# Mutating an antibody Fv against Listeria glycerol-3-phosphate dehydrogenase

The target, from Listeria glycerol-3-phosphate dehydrogenase: MVQKNIDAFIEKKAKEGNNRFGWSLAEGRELAKRYGSNIDHVFTYAQEHKENGTSSLPNSLYAQLHYAIYQEAVIHPVDFLLRRTGYLLFDMPYLLEWKEEVIEDMNNLFQWDAQTKEQLIAELQTQIDDAREPADWH

The starting Fv: VH: QVQLVQSGAEVQKPGASVKVSCKASGYSFTDYFINWVRQATGQGLEWMGWMYLEKGYKGYAQKFQGRVTLTRNTSISTAYMELTSLRSEDTAVYYCATTDLEPEGGFFYFFYWGQGTLVTVSS VL: DIQLTQSPSSLSASVGDSVTITCRASQGFTLHLAWYQQRPGKVPEVLIYAADILESGVPSRFSGSGSGTDFTLTISSLQPEDVATYYCQKVVIMPGTFGQGTRLEIK

The predicted pose of the binder on its target:
């Protein structure tokens, strides 16, 4: 009974994401699982991007990034890409494709000075490098 | 609980520089985002920039890019704002202010303000 | 970037009146707007954040509303201590954009 209600919620929200923003149903289900009832706040940022966005990020990635910044006080790119979304662990190709646009969108919001931007990029790169290194046998 | 105490009033000539200090006190003061806001006499509030005191991350309003420098000394929990190439229109009260990290997006709102530092630029 | 224009720039009202101050953004945003009160000779203090949430200790006669480009601060049953300048602030990019202020006086 509880599992059936969770599945119905996920399917309803996946259909909403598809109808309103063109998200694939698979991605919509993943985001519904990730955000639970907070997905309605993610939809708000998706709508902002659709209506007013100048960012070249995919709509769902923009929505998640802005949700993380404004609702969860994320200030580090690595917090978003590893800790909030998990892309660093579970979809490195997607991270590598979009990381530069994520950084630029965050910089437009935070207006980092050059030193701050370099420090935050280096933090992300360290985590990328650590995740890509082969296991060492000693 | 959080207090921000600023350095005293300054008088400077056009072309000079000024450096205002803002000392934070309270048990969690290293987690604060110190912002700088100025207010010319009889005018509104104008945001200048921000610094995350613990890590030294910072950003500037575009209007002040190239003239403002934010620094800190973490051992005494003090942030500094230096404004260079002063003009008469830089005459204002300069505030430091901090955000509360507890509310939803709390680092975006100024819950604690310093007492202000009057900087007068005159020839 | 986004500009905030407040209306009116000043107003005068009687104790007990209901007053409304508006803040209009140059383009829409779905994110946070804050209202600050600056009493004469004092530093600013936050009244309302996230457009409609009252800061702890703020009297319930203050309320905020709005979304998109149009936001309002309402003071129902104006009191003598409400003499102040009121500022809106956009919080989309780091908290830096303030409205030009609205000066409120009691007749």
């Amino acid at each position: 009974m509880v599992q059936k209600n969770i599945d119905a919620f996920i399917e309803k929200k996946a259909k909403e994401g598809n109808n309103r923003f063109g998200w694939s149903l698979a991605e919509g289900r993943e985001l519904a699982k990730r955000y639970g009832s907070n997905i309605d706040h993610v939809f708000t940022y998706a709508q902002e991007h659709k209506e007013n966005g100048t960012s070249s990020l995919p709509n769902s990635l923009y929505a998640q990034l802005h949700y993380a910044i404004y609702q969860e006080a994320v200030i580090h790119p690595v917090d978003f890409l590893l800790r909030r979304t998990g892309y660093l662990l579970f979809d490195m190709p997607y991270l590598l494709e979009w990381k530069e646009e994520v950084i630029e969108d965050m910089n437009n919001l935070f207006q980092w000075d050059a030193q701050t931007k370099e420090q935050l990029i280096a933090e992300l790169q360290t985590q990328i490098d650590d995740a890509r290194e082969p296991a060492d046998w000693h | 609980q959080v207090q921000l105490v600023q350095s005293g009033a300054e008088v400077q000539k056009p072309g000079a520089s000024v450096k205002v200090s803002c000392k934070a006190s309270g048990y969690s003061f290293t987690d604060y985002f110190i912002n700088w806001v100025r207010q010319a006499t009889g005018q509104g509030l104008e945001w200048m920039g921000w610094m995350y005191l613990e890590k030294g991350y910072k950003g500037y309003a575009q209007k002040f890019q190239g003239r403002v420098t934010l620094t800190r000394n973490t051992s005494i929990s003090t942030a500094y704002m230096e404004l260079t190439s002063l003009r008469s229109e830089d005459t204002a009260v300069y505030y430091c202010a901090t955000t509360d990290l507890e509310p939803e997006g709390g680092f975006f709102y100024f819950f604690y303000w310093g007492q202000g530092t009057l900087v007068t630029v005159s020839s | 970037d986004i500009q905030l224009t407040q209306s009116p720039s000043s107003l005068s009202a009687s104790v007990g009146d209901s007053v409304t101050i508006t803040c209009r953004a140059s383009q829409g945003f779905t994110l946070h707007l804050a209202w600050y009160q600056q009493r004469p000779g004092k530093v600013p203090e936050v009244l309302i954040y996230a457009a409609d949430i009252l800061e702890s200790g703020v009297p319930s006669r203050f309320s905020g509303s709005g979304s998109g480009t149009d936001f309002t601060l309402t003071i129902s049953s104006l009191q003598p201590e409400d003499v102040a300048t009121y500022y809106c602030q956009k919080v989309v990019i780091m908290p830096g954009t303030f409205g030009q202020g609205t000066r409120l006086e009691i007749k």

The site combines helical residues, including Tyr70 and Phe110, with loops at Ala73–His76 and Gln111–Asp113. Numbering is sequential along each chain; antibody residues are marked heavy or light, and unmarked residues belong to the target. All structures and binding effects here come from computation, not measurement.

## Heavy Y57L + heavy K58N + light V92L

This mutant ranks about level with the starting design. Heavy Leu57 still packs against Thr116 and Leu120 but lacks the tyrosine's hydrogen bond to His76. Heavy Asn58 keeps the backbone bonds and gives up the salt bridge to Asp113. Light Leu92 reaches Phe110 as well as Tyr70, perhaps offsetting those losses.

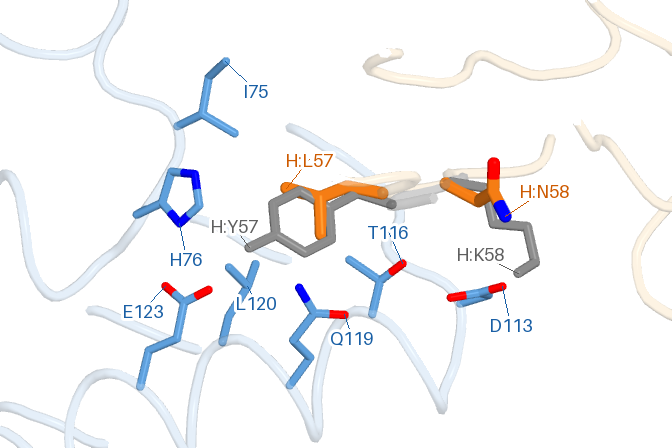
Heavy Y57L + K58N near His76, Asp113 and Thr116, with old side chains gray, new ones orange and target residues blue. Here and below, any dashes link polar atoms that lie close in one sampled model; the text goes by what most predictions agree on, which may be fewer bonds.

## Heavy Y57D + heavy G59E

The pair is predicted to bind far worse, and no reliable complex emerges. Heavy Gly59 ordinarily grazes the Phe110–Asp113 stretch, where a glutamate may not fit. Both new acids would also lie near Asp113.

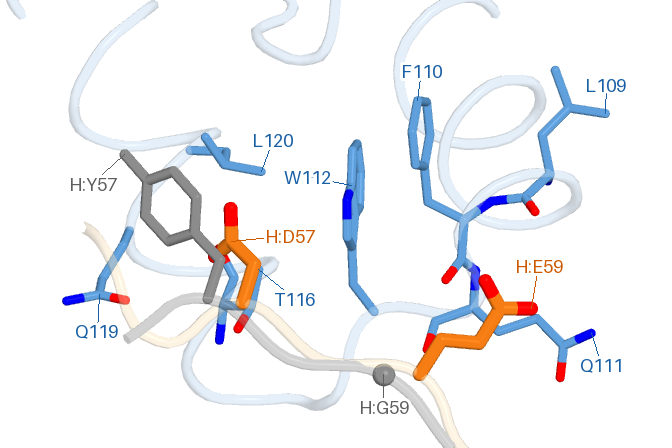
Heavy Y57D + G59E overlaid on the earlier pose, near Trp112 and Thr116.

## Heavy Y57I + heavy G59V + light V92M

These mutations are expected to hurt badly, leaving the docking uncertain. None adds charge, and losing heavy Tyr57 was tolerated once already, so I suspect crowding by the branched heavy Val59.

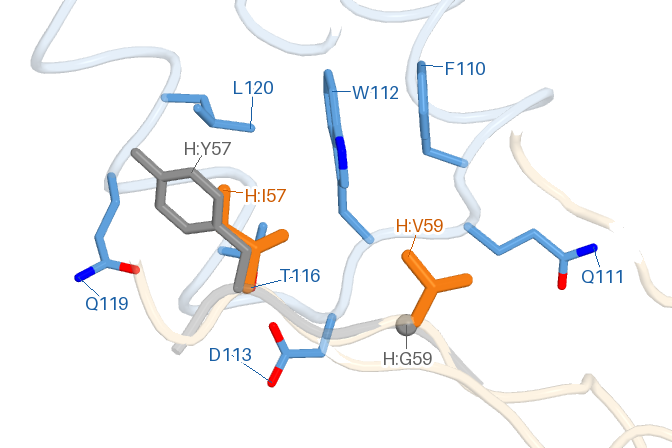
Heavy Y57I + G59V overlaid on the earlier pose, near Phe110–Asp113.

## Heavy G59E + light V91I

The mutant ranks far worse and finds no convincing placement. Heavy Tyr57 is intact, and light Val91, which only brushes Tyr70, changes conservatively. That strengthens the case against a side chain at heavy 59.

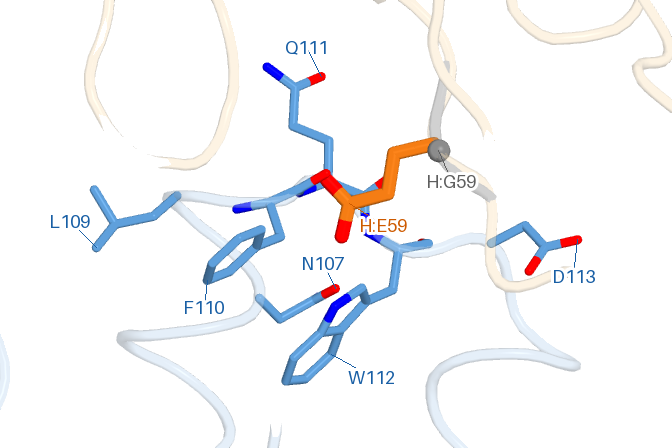
Heavy G59E overlaid on the earlier pose, beside Phe110–Asp113.

## Heavy G59Y + light H32Y + light I93H

Predicted binding is far worse, with no trustworthy structure. Light His32 had rested against Tyr70 and light Ile93 had skimmed Phe110. Either replacement could matter, but the recurring feature is loss of heavy Gly59.

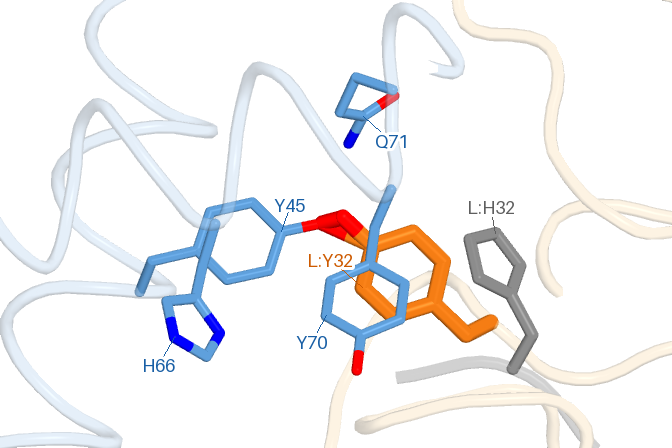
Light H32Y near Tyr70 and Gln71.

## Heavy W50Y + light F29D

The ranking is essentially unchanged. Heavy Tyr50 preserves the tryptophan's packing and backbone-directed hydrogen bond at Phe110, though the smaller ring misses Trp112. Light 29 stays peripheral, while neighbouring light Thr30 gains a backbone bond to Glu48. The starting design remains the reference.

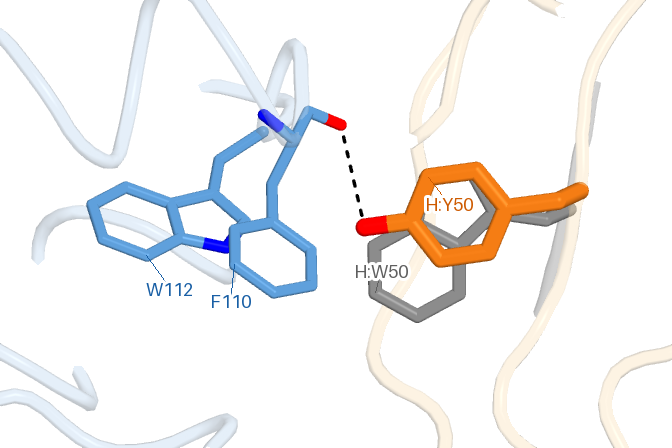
Heavy W50Y beside Phe110 and Trp112.

## Light V92L + light M94A

This pair ranks better and becomes the best design so far. Light Leu92 spans Tyr70, Leu109 and Phe110, where valine reached only Tyr70. Light Ala94 surrenders the methionine's contact with Phe110, which heavy Phe108 now also touches. The longer leucine plausibly fills this hydrophobic patch better, although the two mutations cannot be separated.

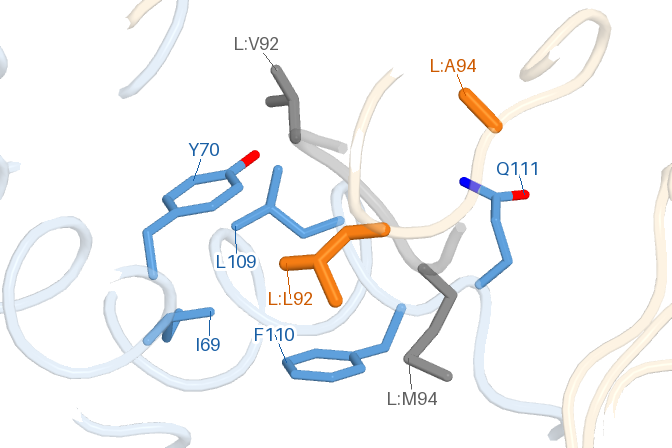
Light V92L + M94A near Tyr70, Leu109 and Phe110, with the old binder overlaid on the new pose.

## Heavy F33L + light I93P

Both are carried forward, as together they are expected to help. Heavy Leu33 loses the phenylalanine's contact with Ile75, but heavy Leu101 picks it up, and heavy Tyr57 reaches Glu123. Light Pro93 packs against Leu109, which isoleucine only grazed, and light Ala94 forms a backbone hydrogen bond there. Proline may hold CDR-L3 in a shape suited to that pairing.

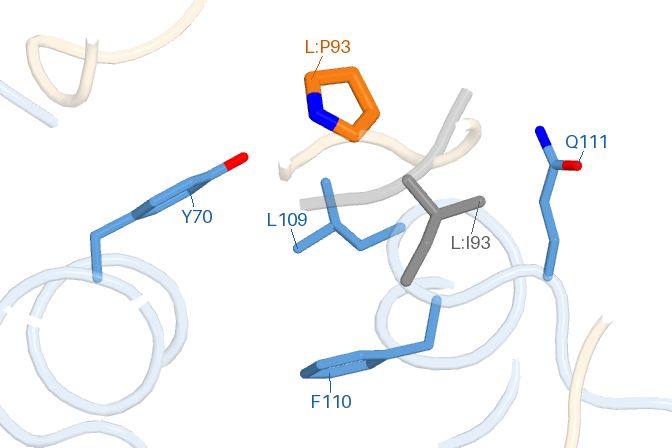
Light I93P beside Leu109 and Phe110.

## Heavy W50V + heavy F107K

The mutant is predicted to bind far worse and cannot be docked reliably. Valine is probably too short to replace heavy Trp50 against Phe110 and Trp112. Heavy Phe107 makes little contact at this stage, but lysine would bring charge close to a largely nonpolar surface.

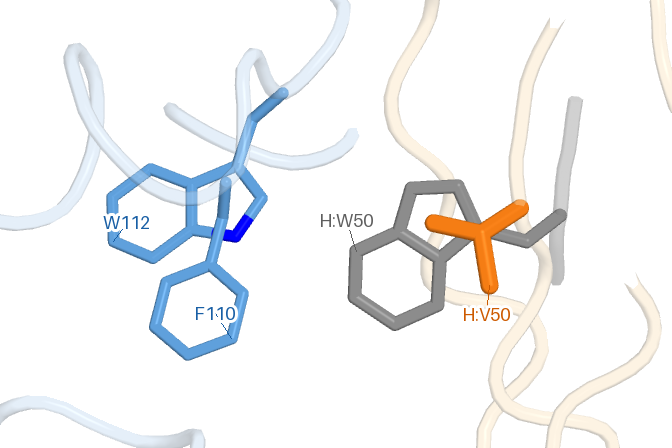
Heavy W50V beside Phe110 and Trp112.

## Heavy E104G + heavy Y109R + light H32N

The trio ranks better and is now the best design so far. Heavy Gly104 makes a backbone hydrogen bond with Gln71, where glutamate had no lasting contact. Heavy Pro103 meets Glu72, heavy Leu33 meets Trp112, and heavy Phe107 takes over Phe110 from heavy Phe108, which also leaves Ile69 and Ala73.

Glycine's flexibility, or removing an acid near Glu72, may let CDR-H3 resettle. Light Asn32 mostly withdraws from Tyr70, and heavy 109 has no steady contact before or after, so contacts do not explain their roles.

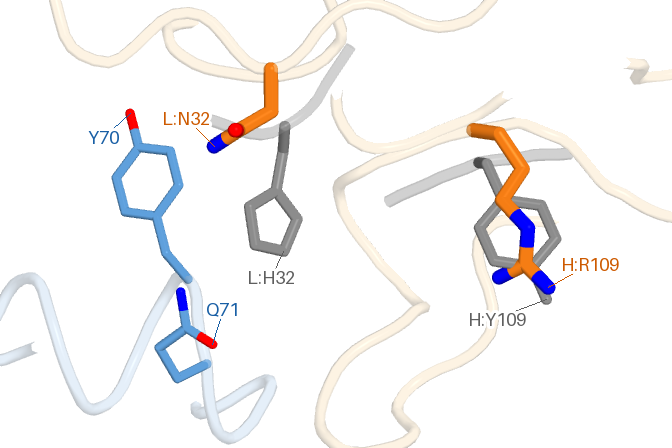
Light H32N + heavy Y109R near Tyr70 and Gln71.

## Heavy G59E + light T30R + light A94L

This combination is expected to hurt greatly. Light Arg30 gains a salt bridge to Glu48 and hydrogen bonds to Tyr62 and His66, while light Leu94 lets go of Gln111. Heavy Glu59 presses on Trp112, the Fv shifts, and heavy Trp50 loses both Trp112 and its bond to Phe110. Disruption at the centre seems to outweigh gains at the rim.

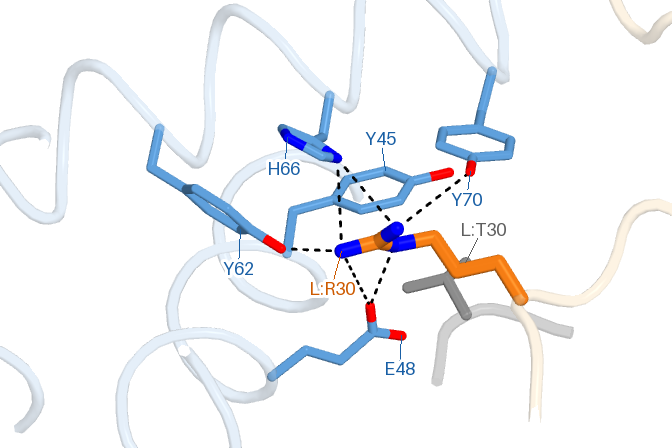
Light T30R near Glu48, Tyr62 and His66.

## Light T30H + light A94F

Predicted binding stays about the same, and neither mutation is kept. Light His30 adds a hydrogen bond to Tyr45, and light Phe94 retains the backbone pairing with Leu109, so bulk can be accommodated there. Lost bonds from light 94 to Gln111 and heavy Tyr57 to His76 may cancel the gain.

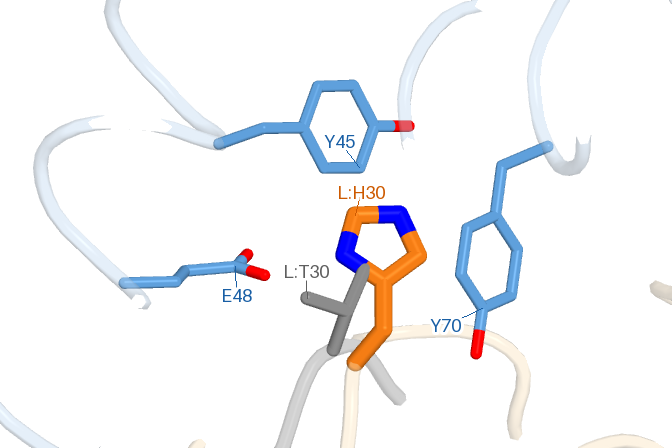
Light T30H near Tyr45, Glu48 and Tyr70.

## Heavy Y57L + heavy K58T + light P93I

The mutant ranks far below the best design so far. Heavy Leu57 keeps only Thr116 and Leu120 from the tyrosine's broad footprint, losing hydrogen bonds to His76 and Glu123. Heavy Thr58 trades the Asp113 salt bridge for a hydrogen bond, and light Ile93 leaves Leu109. Any of these could contribute.

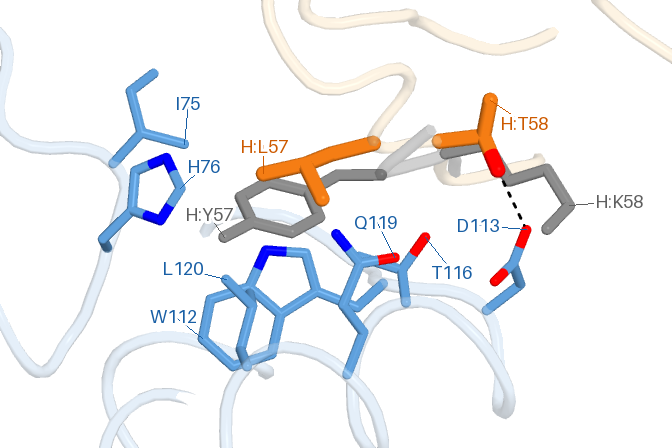
Heavy Y57L + K58T near His76, Asp113 and Leu120.

## Heavy K58N + light P93I

Even with heavy Tyr57 retained, this mutant is predicted to bind far worse. Heavy Asn58 preserves the backbone bonds but loses the lysine's links to Asp113 and Gln115, and light Ile93 only skims Leu109. K58N was tolerated in an earlier combination, so either the proline matters more here or the lysine's value depends on context.

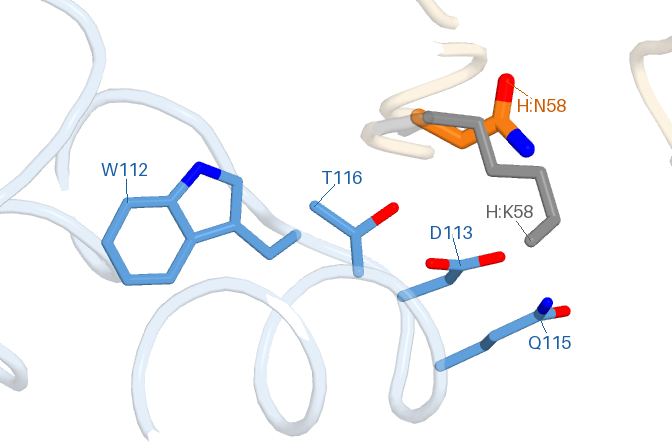
Heavy K58N beside Asp113, Gln115 and Thr116.

## Heavy K58T + light A94M

The pair ranks far worse. Light Met94 reproduces the alanine's contacts, whereas heavy Thr58 loses the Asp113 salt bridge and the Gln115 hydrogen bond. With light Pro93 intact, this suggests that the long, charged lysine matters in the current design, though heavy Leu33 and Pro103 also lose contacts.

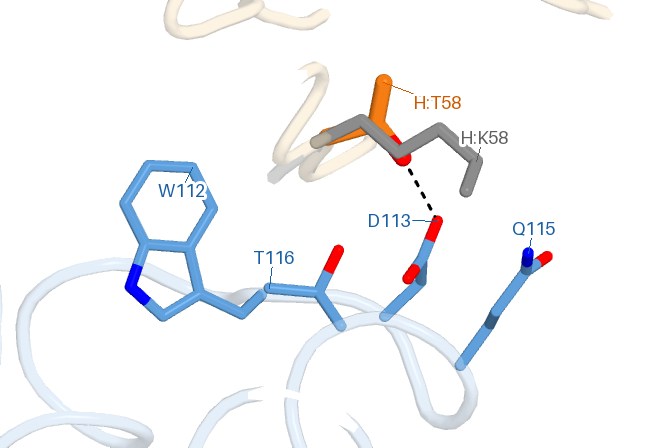
Heavy K58T beside Asp113 and Gln115.

## Heavy Y57S + heavy F108L

These mutations are expected to hurt. Heavy Ser57 still hydrogen-bonds to His76 and touches Trp112, but cannot reach the helix from Thr116 to Glu123. Heavy Leu108 loses the phenylalanine's packing against Tyr70. Keeping one polar bond apparently does not make up for removing both rings.

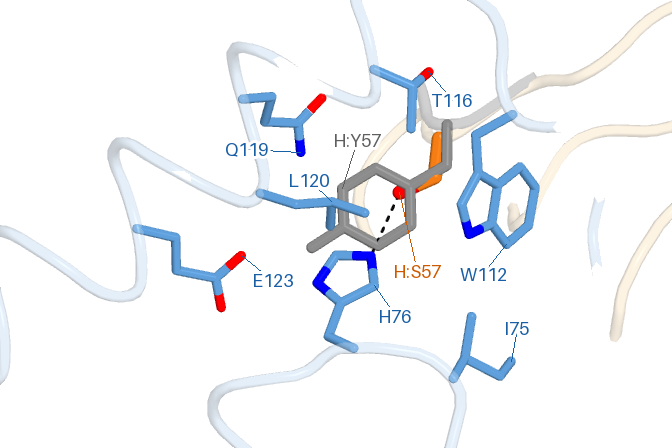
Heavy Y57S near His76, Trp112 and Leu120.

## Heavy F107M + light A94G

The mutant is predicted to bind worse. Heavy Phe107 had nestled among Ile69, Ala73, Ile75 and Phe110, while methionine merely brushes Tyr70 and Gln71. Light Gly94 loses the alanine's packing and backbone bonds, perhaps because the loop becomes too flexible.

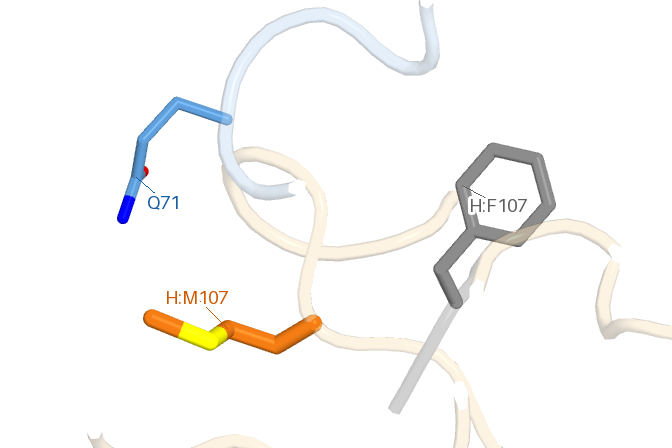
Heavy F107M near Gln71, with the old binder overlaid on the new pose.

## The final design

The overall best carries heavy F33L + E104G + Y109R and light H32N + V92L + I93P + M94A. It ranks far better than the start, and its interface is predicted with confidence.

Its sequence: VH: QVQLVQSGAEVQKPGASVKVSCKASGYSFTDYLINWVRQATGQGLEWMGWMYLEKGYKGYAQKFQGRVTLTRNTSISTAYMELTSLRSEDTAVYYCATTDLEPGGGFFRFFYWGQGTLVTVSS VL: DIQLTQSPSSLSASVGDSVTITCRASQGFTLNLAWYQQRPGKVPEVLIYAADILESGVPSRFSGSGSGTDFTLTISSLQPEDVATYYCQKVLPAPGTFGQGTRLEIK

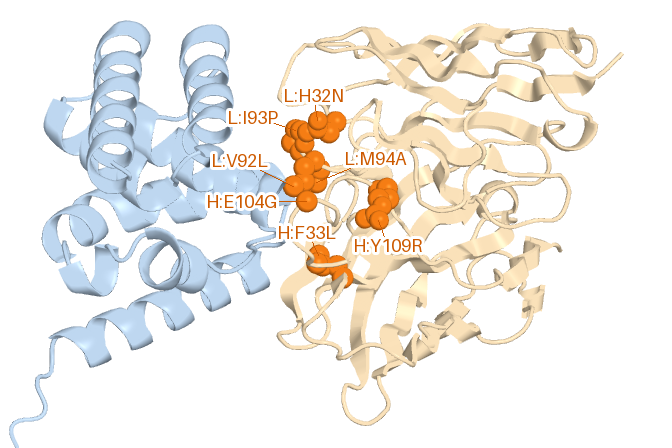
The final complex, with the target pale blue, the binder pale orange and mutated side chains as orange spheres.

## What this target wants

The predictions favor hydrophobic cover around Tyr70, Ile75 and Phe110: phenylalanines at heavy 107 and 108, leucine at light 92, and a hydrogen-bonding aromatic at heavy 50. Heavy 57 suits tyrosine, which combines packing with bonds to His76 and Glu123, and heavy 58 suits lysine opposite Asp113.

They also favor loops that can pair with the target's backbone, using light Pro93 and Ala94 at Leu109 and heavy Gly104 at Gln71. They argue against any side chain at heavy 59, shrinking the central aromatics, or glycine at light 94, and extra rim contacts at light 30 bring no evident gain. Because every mutant combines mutations, each single-position preference remains an inference.